# Fitting a minibinder to an arginine-rich face of a PIN domain

A surface crowded with arginines is an awkward thing to bind. Their side chains are long, flexible and positively charged, and a partner that covers them has to make up for the water it displaces. Our target, a PIN domain-containing protein from Actinomycetota, mixes its arginines with alanines and leucines, so a binder must accommodate charged and greasy groups side by side.

Target sequence: MTAGPLLLYLDQNYLSGIAKGKPAFRELEPVLRAAVAAGAVAVPESAVHHAESAPRPDLGLLELLRELSGGLRLPDEPDAAGRAIVRRLQSTIAAEHPGRQARPGDRADLRALAVALPRCRLVTCDAFMADVVRRTRLDLRHRAELYTGRRADVHRLRERLAALAPESARW

Starting minibinder, 85 residues long: MTIEEFLKKFDEAEETDEAKEVYYDLSEKIFDEIFDKFKLTPEEYEKNEAFQELQKIREEFFQAESKEEMKKLFEAAIELYEKYF

Here is the predicted structure of the unmutated complex.
């Protein structure tokens, strides 16, 4: 960890929850925005965000993300570490969930994790992928903290962000 | 995969990016074995000396620009493995 903000990867589910004002996300949003404004956290964009938002630009998710990121982006393509992550996750899914049909969401999640896990201290992802990452210990290996869209995890992220910028927690 | 098989794959890699992939696979093997040997928990694993040594090699390997540099770090990872296993 160098000086500077911690990187937080927000998946489309988190962005959607914030944009729609869902209960736990309503409480998260002001703390998140304060942490970003204080320079404690940075929220990068990814190629996955752009690809996933392209079918529904009316939802405003890219605009919300741009407000948080200020244009900061993760690499468009995984490097060697990211490719090793994808291989490990794919082999684990195949071994432990052999009847699972591949879904477009799975591919997007793997691509996102490939660039986010090596670079972001805080990572949101869906519960299935979070379970696979934890079973492989790739979160521990890369020192990434995982948060799912479950209410308890959204609250846990809010508390984590508030601790990074204590003065922001008063908002 | 065995340590000797990892070393052979590393030596056969002609590009630095391919060599890095072999290292990351080896590093994951070592991490899993350290985790199991010391019965590490998610709450305290970062304090473990073997893990800290492995992570330092990883950080240097990520910054390496030549295969010669990477080979020294690859050998350091093997030495770490032999120290604990």
């Amino acid at each position: 960890m160098t000086a500077g903000p911690l990187l937080l990867y927000l998946d489309q589910n988190y962005l959607s929850g914030i944009a729609k004002g869902k209960p736990a996300f309503r409480e998260l949003e002001p703390v998140l925005r304060a942490a970003v404004a204080a320079g404690a956290v940075a929220v990068p964009e990814s190629a996955v965000h752009h690809a996933e938002s392209a079918p529904r630009p009316d939802l405003g998710l890219l605009e919300l993300l741009r407000e948080l990121s200020g244009g900061l982006r993760l690499p468009d393509e995984p490097d060697a570490a990211g490719r090793a992550i994808v291989r490990r996750l794919q082999s684990t899914i195949a071994a432990e969930h052999p009847g699972r049909q591949a879904r477009p969401g799975d591919r997007a999640d793997l691509r996102a994790l490939a660039v986010a896990l090596p670079r972001c201290r805080l990572v949101t992802c869906d519960a299935f992928m979070a379970d696979v990452v934890r079973r492989t210990r790739l979160d521990l290996r890369h020192r990434a903290e995982l948060y799912t869209g479950r209410r308890a995890d959204v609250h846990r992220l809010r508390e984590r962000l508030a601790a990074l910028a204590p003065e922001s927690a008063r908002w | 995969m065995t340590i000797e098989e990892f070393l052979k794959k590393f030596d056969e890699a002609e590009e630095t990016d391919e060599a890095k992939e072999v290292y990351y696979d080896l590093s994951e093997k070592i991490f899993d074995e350290i985790f199991d040997k010391f019965k590490l928990t998610p709450e305290e694993y970062e304090k473990n000396e073997a893990f800290q040594e492995l992570q330092k090699i990883r950080e240097e390997f990520f910054q390496a620009e030549s295969k010669e540099e990477m080979k020294k770090l690859f050998e350091a990872a093997i030495e770490l493995y032999e120290k604990y296993f």

Every structure and binding outcome here is computed rather than measured.

The site includes a helical stretch of the target from Ala80 to Arg88 and a second patch from Arg137 to Arg143. The binder faces them with helix 2, helix 3 and the loop in between. A script chooses each replacement, and each mutant is compared with the baseline, meaning the best design so far.

## Mutant 1: S27N

Ser27, on the binder's helix 2, hydrogen-bonds to the target's Arg141. If the binder is given S27N, it will likely bind worse, so serine stays.

The mutant has no reliably predicted position on the target, leaving no new contacts to inspect. Asparagine can also accept a hydrogen bond, but its bulkier amide may not fit where a small hydroxyl does.

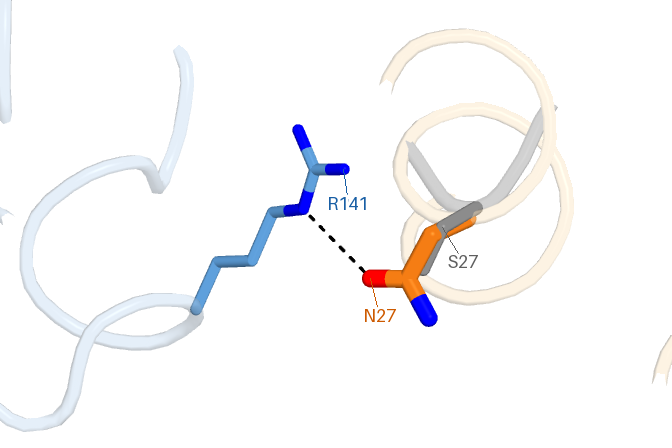
S27N beside target Arg141, with the old side chain in gray, the new one in orange and the target in blue. Here and below, any dashes link polar atoms that lie close in one sampled model; the description keeps to bonds found in a majority of the models.

## Mutant 2: Q55E

Gln55 hydrogen-bonds to the same target arginine from helix 3. Summed up in a word, the prediction for Q55E is neutral, and the baseline keeps glutamine.

Glu55 forms a salt bridge with Arg141. A carboxylate is costlier to pull out of water than an amide, which may cancel the added attraction.

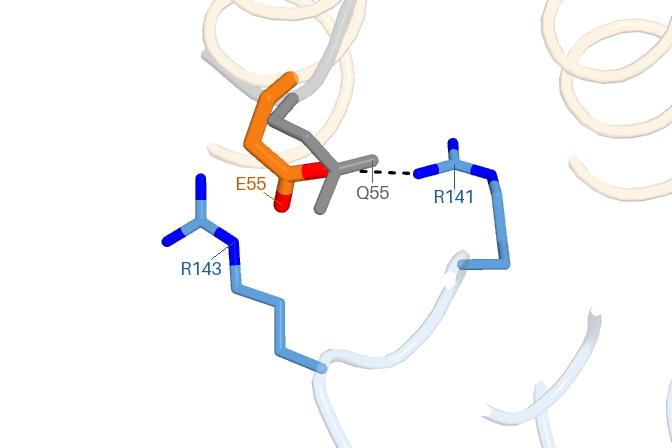
Q55E with target Arg141 and Arg143.

## Mutant 3: F51K

Phe51, on helix 3, only grazes the target's Leu140 and Arg143. As long as F51K is included, the binder is expected to fall far short of the baseline, and the replacement is dropped.

No dependable complex emerges. Lysine would bring a positive charge near Arg143, and losing the ring may also disturb the binder's own packing.

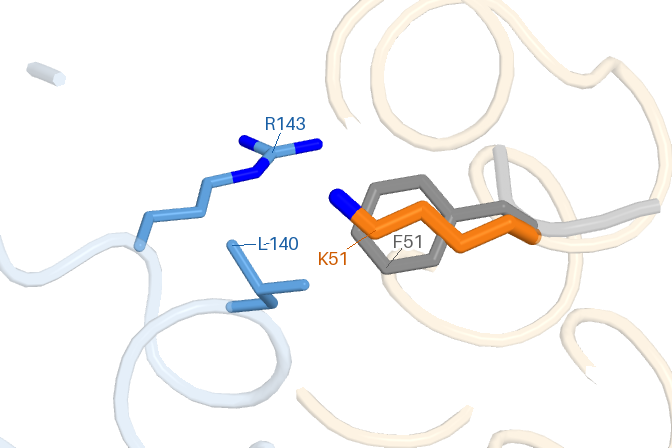
F51K laid onto the earlier design's pose, near target Leu140 and Arg143.

## Mutant 4: Y24F

Tyr24, on helix 2, rests against the target's Ala80 and Ala81. Carrying Y24F, the binder forms a predicted interaction stronger than the baseline's, and this mutant becomes the new baseline.

Phe24 covers the same alanines, so the contacts alone do not explain the gain. Only a hydroxyl has gone, and a purely nonpolar ring plausibly suits these methyl groups better.

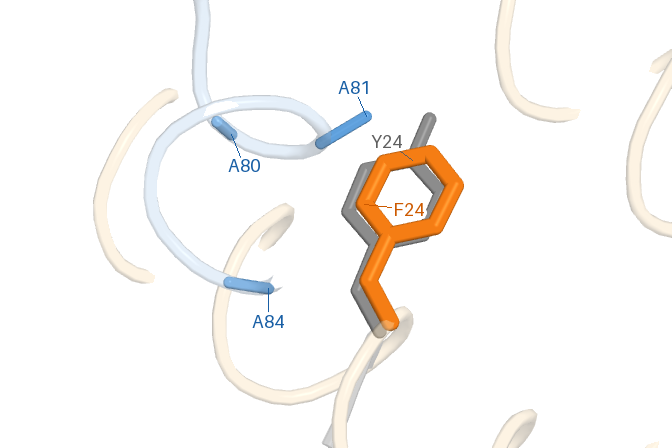
Y24F with target Ala80, Ala81 and Ala84.

## Mutant 5: Q55V

The binder's Gln55 still holds its hydrogen bond to target Arg141. Under Q55V, modelled binding is worse, so the baseline stands.

Val55 leans on the target's Arg143 instead. Nearby contacts shift: binder Gln52 gains a hydrogen bond to Arg143 and Phe35 and Phe51 add packing, while Ser27 loses its bond to Arg141 and Glu21 and Glu28 lose some packing. Since glutamate is tolerated and valine is not, position 55 seems to need a polar tip that reaches Arg141.

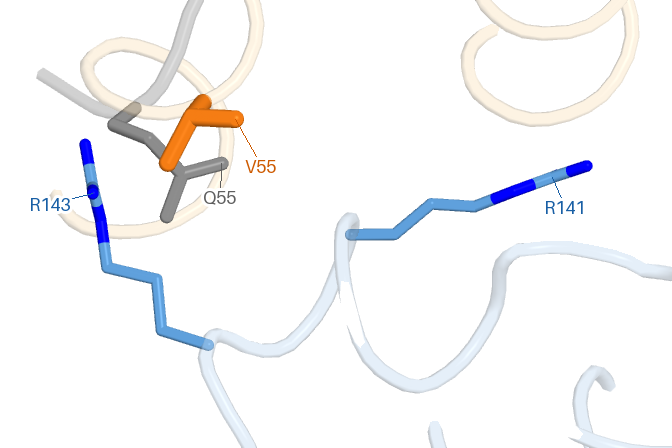
Q55V with target Arg141 and Arg143.

## Mutant 6: D25V

Asp25, on helix 2, makes a salt bridge with the target's Arg87. The model's output for D25V is improved binding, and the replacement joins Y24F in the baseline.

Val25 just brushes target Ala84 and Arg87. Elsewhere, binder Arg58 gains a hydrogen bond to the backbone of target Pro118, while Glu21 stops pressing against target Arg83. An exposed salt bridge can be worth little, and a nonpolar group may be an easier neighbor for Ala84, though such faint contact leaves the cause uncertain.

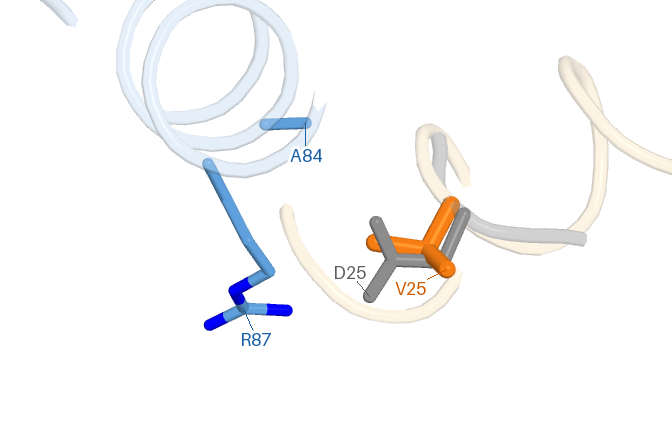
D25V with target Ala84 and Arg87.

## Mutant 7: F31L

Phe31, on helix 2, nestles among the target's Arg137, Leu140 and Arg141. If the binder is given F31L, it is predicted to bind far worse, so phenylalanine remains.

The model cannot place this mutant with any certainty. Leucine is hydrophobic too, which suggests that size and shape matter here. A broad, flat ring can lie along arginine side chains in a way that a smaller, branched group cannot.

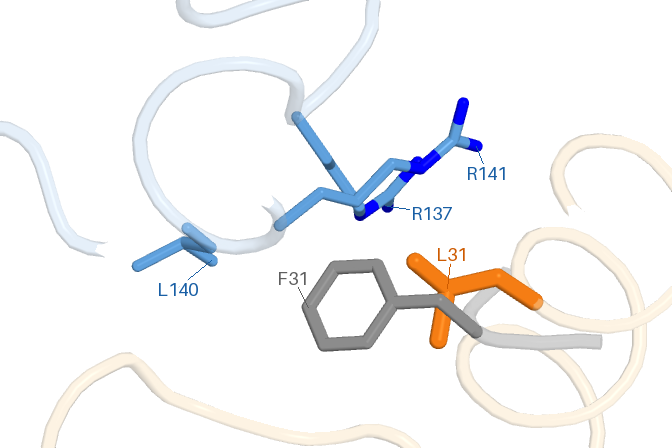
F31L with target Arg137, Leu140 and Arg141.

## Mutant 8: R58Q

Arg58, on helix 3, hydrogen-bonds to the target's His142 and the backbone of Pro118. It also lies against His142 and Arg141, despite sharing the latter's charge. In a word, the computed effect of R58Q is neutral, and it is not carried forward.

Gln58 trades those contacts for a hydrogen bond to Arg141, and binder Gln55 loses its packing against target Arg143. Relief from charge repulsion, together with the new bond, may roughly balance the losses.

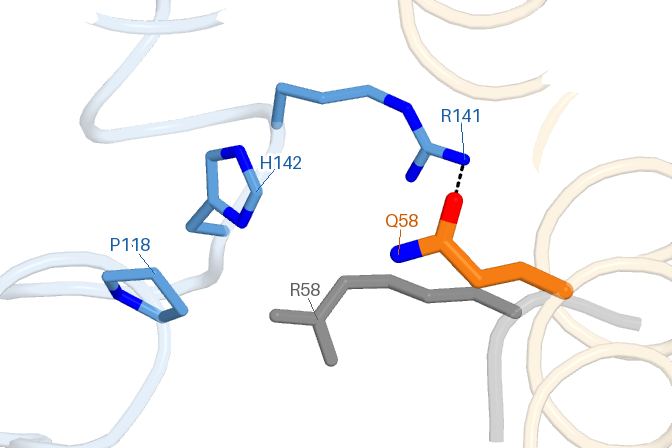
R58Q with target Pro118, Arg141 and His142.

## Mutant 9: E21P

Glu21, on helix 2, touches the target's Ala80 and forms salt bridges with Arg83 and Arg87. As long as E21P is present, the binder is predicted to underperform the baseline badly, and glutamate is kept.

No convincing bound arrangement is found. Proline removes the negative charge and also lacks the backbone NH that helps hold a helix together. Either could be responsible, and this mutant cannot separate them.

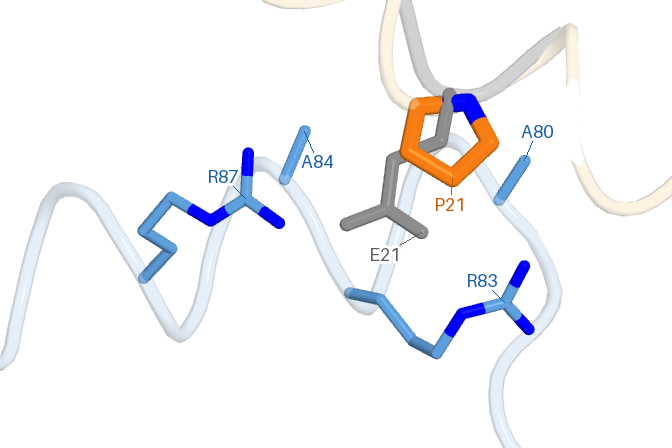
E21P laid onto the earlier design's pose, with target Ala80, Arg83, Ala84 and Arg87.

## Mutant 10: F24V

The binder's Phe24 sits over target Ala80 and Ala81. Carrying F24V, the binder makes a weaker modelled interaction than the baseline does, so the ring stays.

Val24 contacts Ala81 and Ala84 instead. Other contacts disappear: binder Glu28 with target Leu138, Leu54 with target Arg141, and the salt bridge from Glu46 to target Arg121. Taken with the tyrosine result, this suggests that the position favors a side chain both large and nonpolar, perhaps because it helps seat the whole binder.

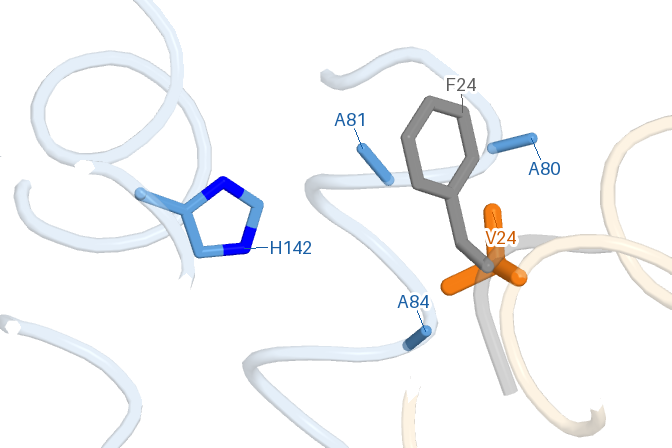
F24V with target Ala80, Ala81, Ala84 and His142.

## Mutant 11: S27W

In the current baseline, binder Ser27 makes only glancing contact with target Arg141. Under S27W, predicted binding is far worse, and the replacement is discarded.

As with asparagine, there is no trustworthy model of the complex. Both larger side chains fare poorly, which points to a shortage of room beside Arg141.

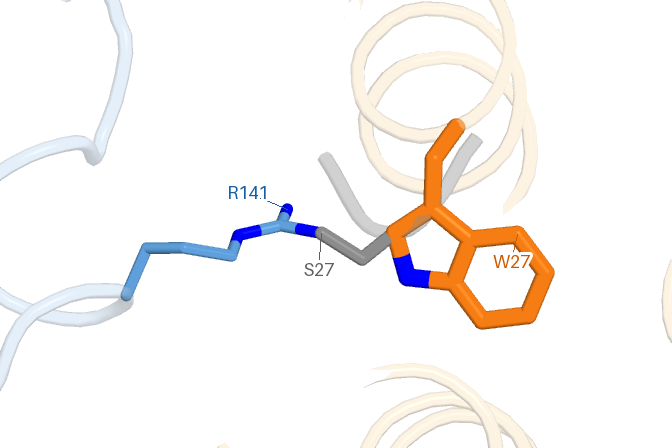
S27W with target Arg141.

## Mutant 12: K20G

Lys20, on helix 2, scarcely reaches the target's Ala80. For K20G, the model reports greatly improved binding, and the baseline becomes K20G/Y24F/D25V.

Gly20 hardly meets Ala80 either, but its neighbors gain contacts. Binder Asp17 and Glu21 now both press against target Arg83, and Asp17 adds a backbone hydrogen bond to it. Removing a long, positive side chain may let this part of the helix settle against the arginine. Glycine usually destabilizes helices, so the benefit is probably particular to this spot.

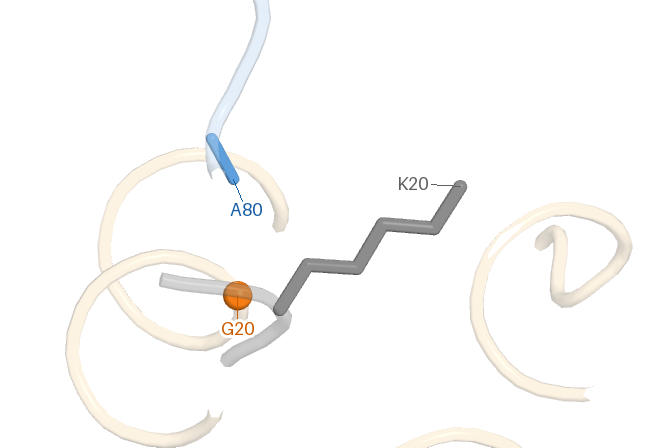
K20G with target Ala80.

## Mutant 13: E46K

Glu46, in the binder's loop, forms salt bridges with target Arg121 and Arg143. Given E46K, the binder is expected to bind far worse, and the baseline is unchanged.

The prediction yields no credible docking. Reversing the charge sets a lysine before the target's arginines, presumably turning attraction into repulsion.

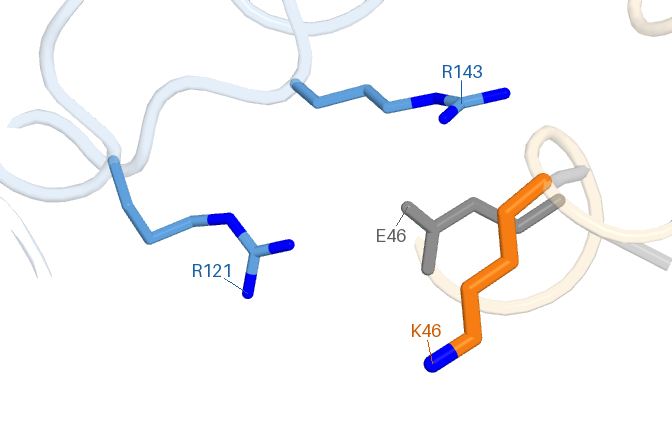
E46K with target Arg121 and Arg143.

## Mutant 14: V25A

The binder's Val25 lightly touches target Ala84 and Arg87. The one-word forecast for V25A is worse, so valine is retained.

Ala25 keeps only a faint contact with Ala84. Alanine is also uncharged and is the better helix former, so valine's advantage over both alanine and aspartate may lie in its modest nonpolar bulk.

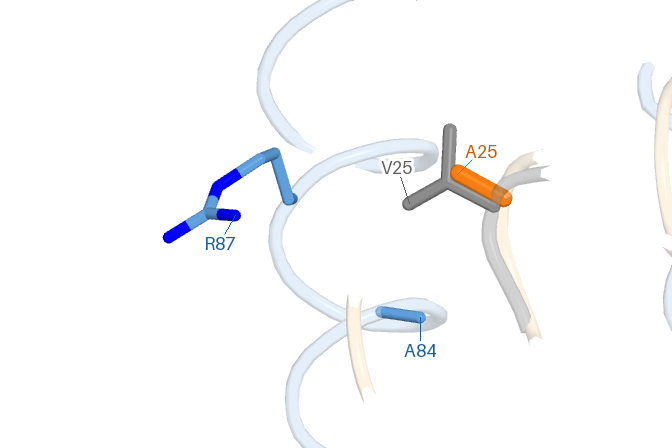
V25A with target Ala84 and Arg87.

## Mutant 15: Q55V

This replacement returns on a baseline that has since acquired D25V and K20G. Here binder Gln55 hydrogen-bonds to target Arg141 and rests against Arg143. As long as Q55V is included, predicted binding trails the baseline by a wide margin, and glutamine stays.

Val55 loses the hydrogen bond and only skims Arg143, although binder Glu21 gains packing against target Arg87. Seeing a loss in both backgrounds strengthens the case for a longer, polar side chain.

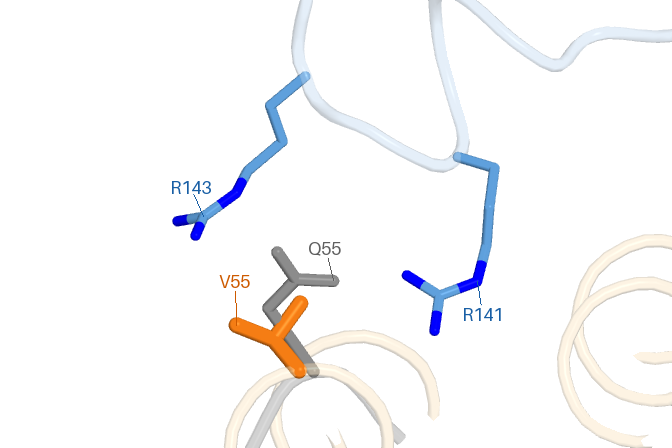
Q55V in the later baseline, with target Arg141 and Arg143.

## Mutant 16: E49P

Glu49, on helix 3, has no consistent contact with the target. Carrying E49P, the binder forms a predicted interaction that about matches the baseline's, and the replacement is not adopted.

Pro49 makes no lasting contact either. It lies near the start of its helix, where proline is often tolerated, and removes no salt bridge to the target. Both points may explain the contrast with E21P.

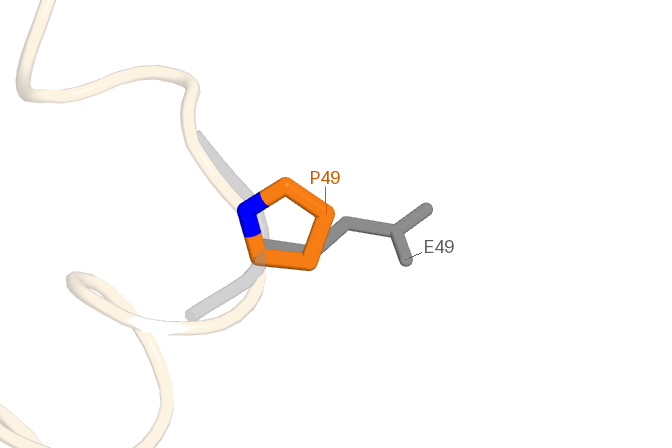
E49P, with no target residue close enough to be drawn.

## What this target wants from a binder

The best design is K20G/Y24F/D25V. It is predicted to bind far better than the starting minibinder, and its interface is modelled with confidence.

Final sequence: MTIEEFLKKFDEAEETDEAGEVYFVLSEKIFDEIFDKFKLTPEEYEKNEAFQELQKIREEFFQAESKEEMKKLFEAAIELYEKYF

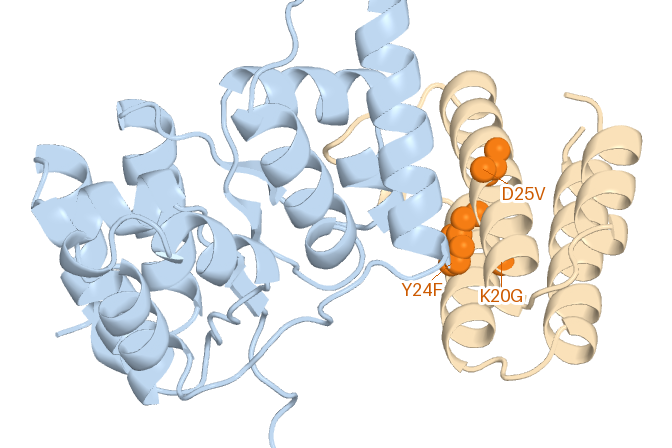
The whole final complex, with the target in pale blue, the binder in pale orange and the K20G/Y24F/D25V replacements as orange spheres.

The predictions favor acidic side chains facing the target's arginines. Binder Glu21 pairs with Arg83 and Arg87, and Glu46 with Arg121 and Arg143. The binder's Glu28, Asp32 and Asp36 serve target Arg88 and Arg137 between them, though none is tested here. Salt bridges are not automatically rewarded: adding one at position 55 changes little, and valine outperforms the salt-bridging aspartate at 25.

Among these charges, the models favor aromatic rings. Binder Phe24 covers target Ala80 and Ala81, while Phe31 lies against Arg137, Leu140 and Arg141, and smaller hydrophobic residues do worse at both positions. Phe51, beside target Arg143, also appears worth keeping. The binder's untested Phe35, Pro42 and Tyr45 gather around target Leu140.

Near target Arg141, the predicted preference is for a small serine at binder position 27 and a longer hydrogen-bond acceptor, glutamine or glutamate, at 55. Position 58 takes arginine or glutamine about equally well, and at 20 glycine is strongly preferred to lysine, the only other residue tried there.

The predictions argue against lysine at 20, 46 or 51, extra bulk at 27, alanine at 25, valine at 55 and proline at 21, within the helix that carries much of the interface.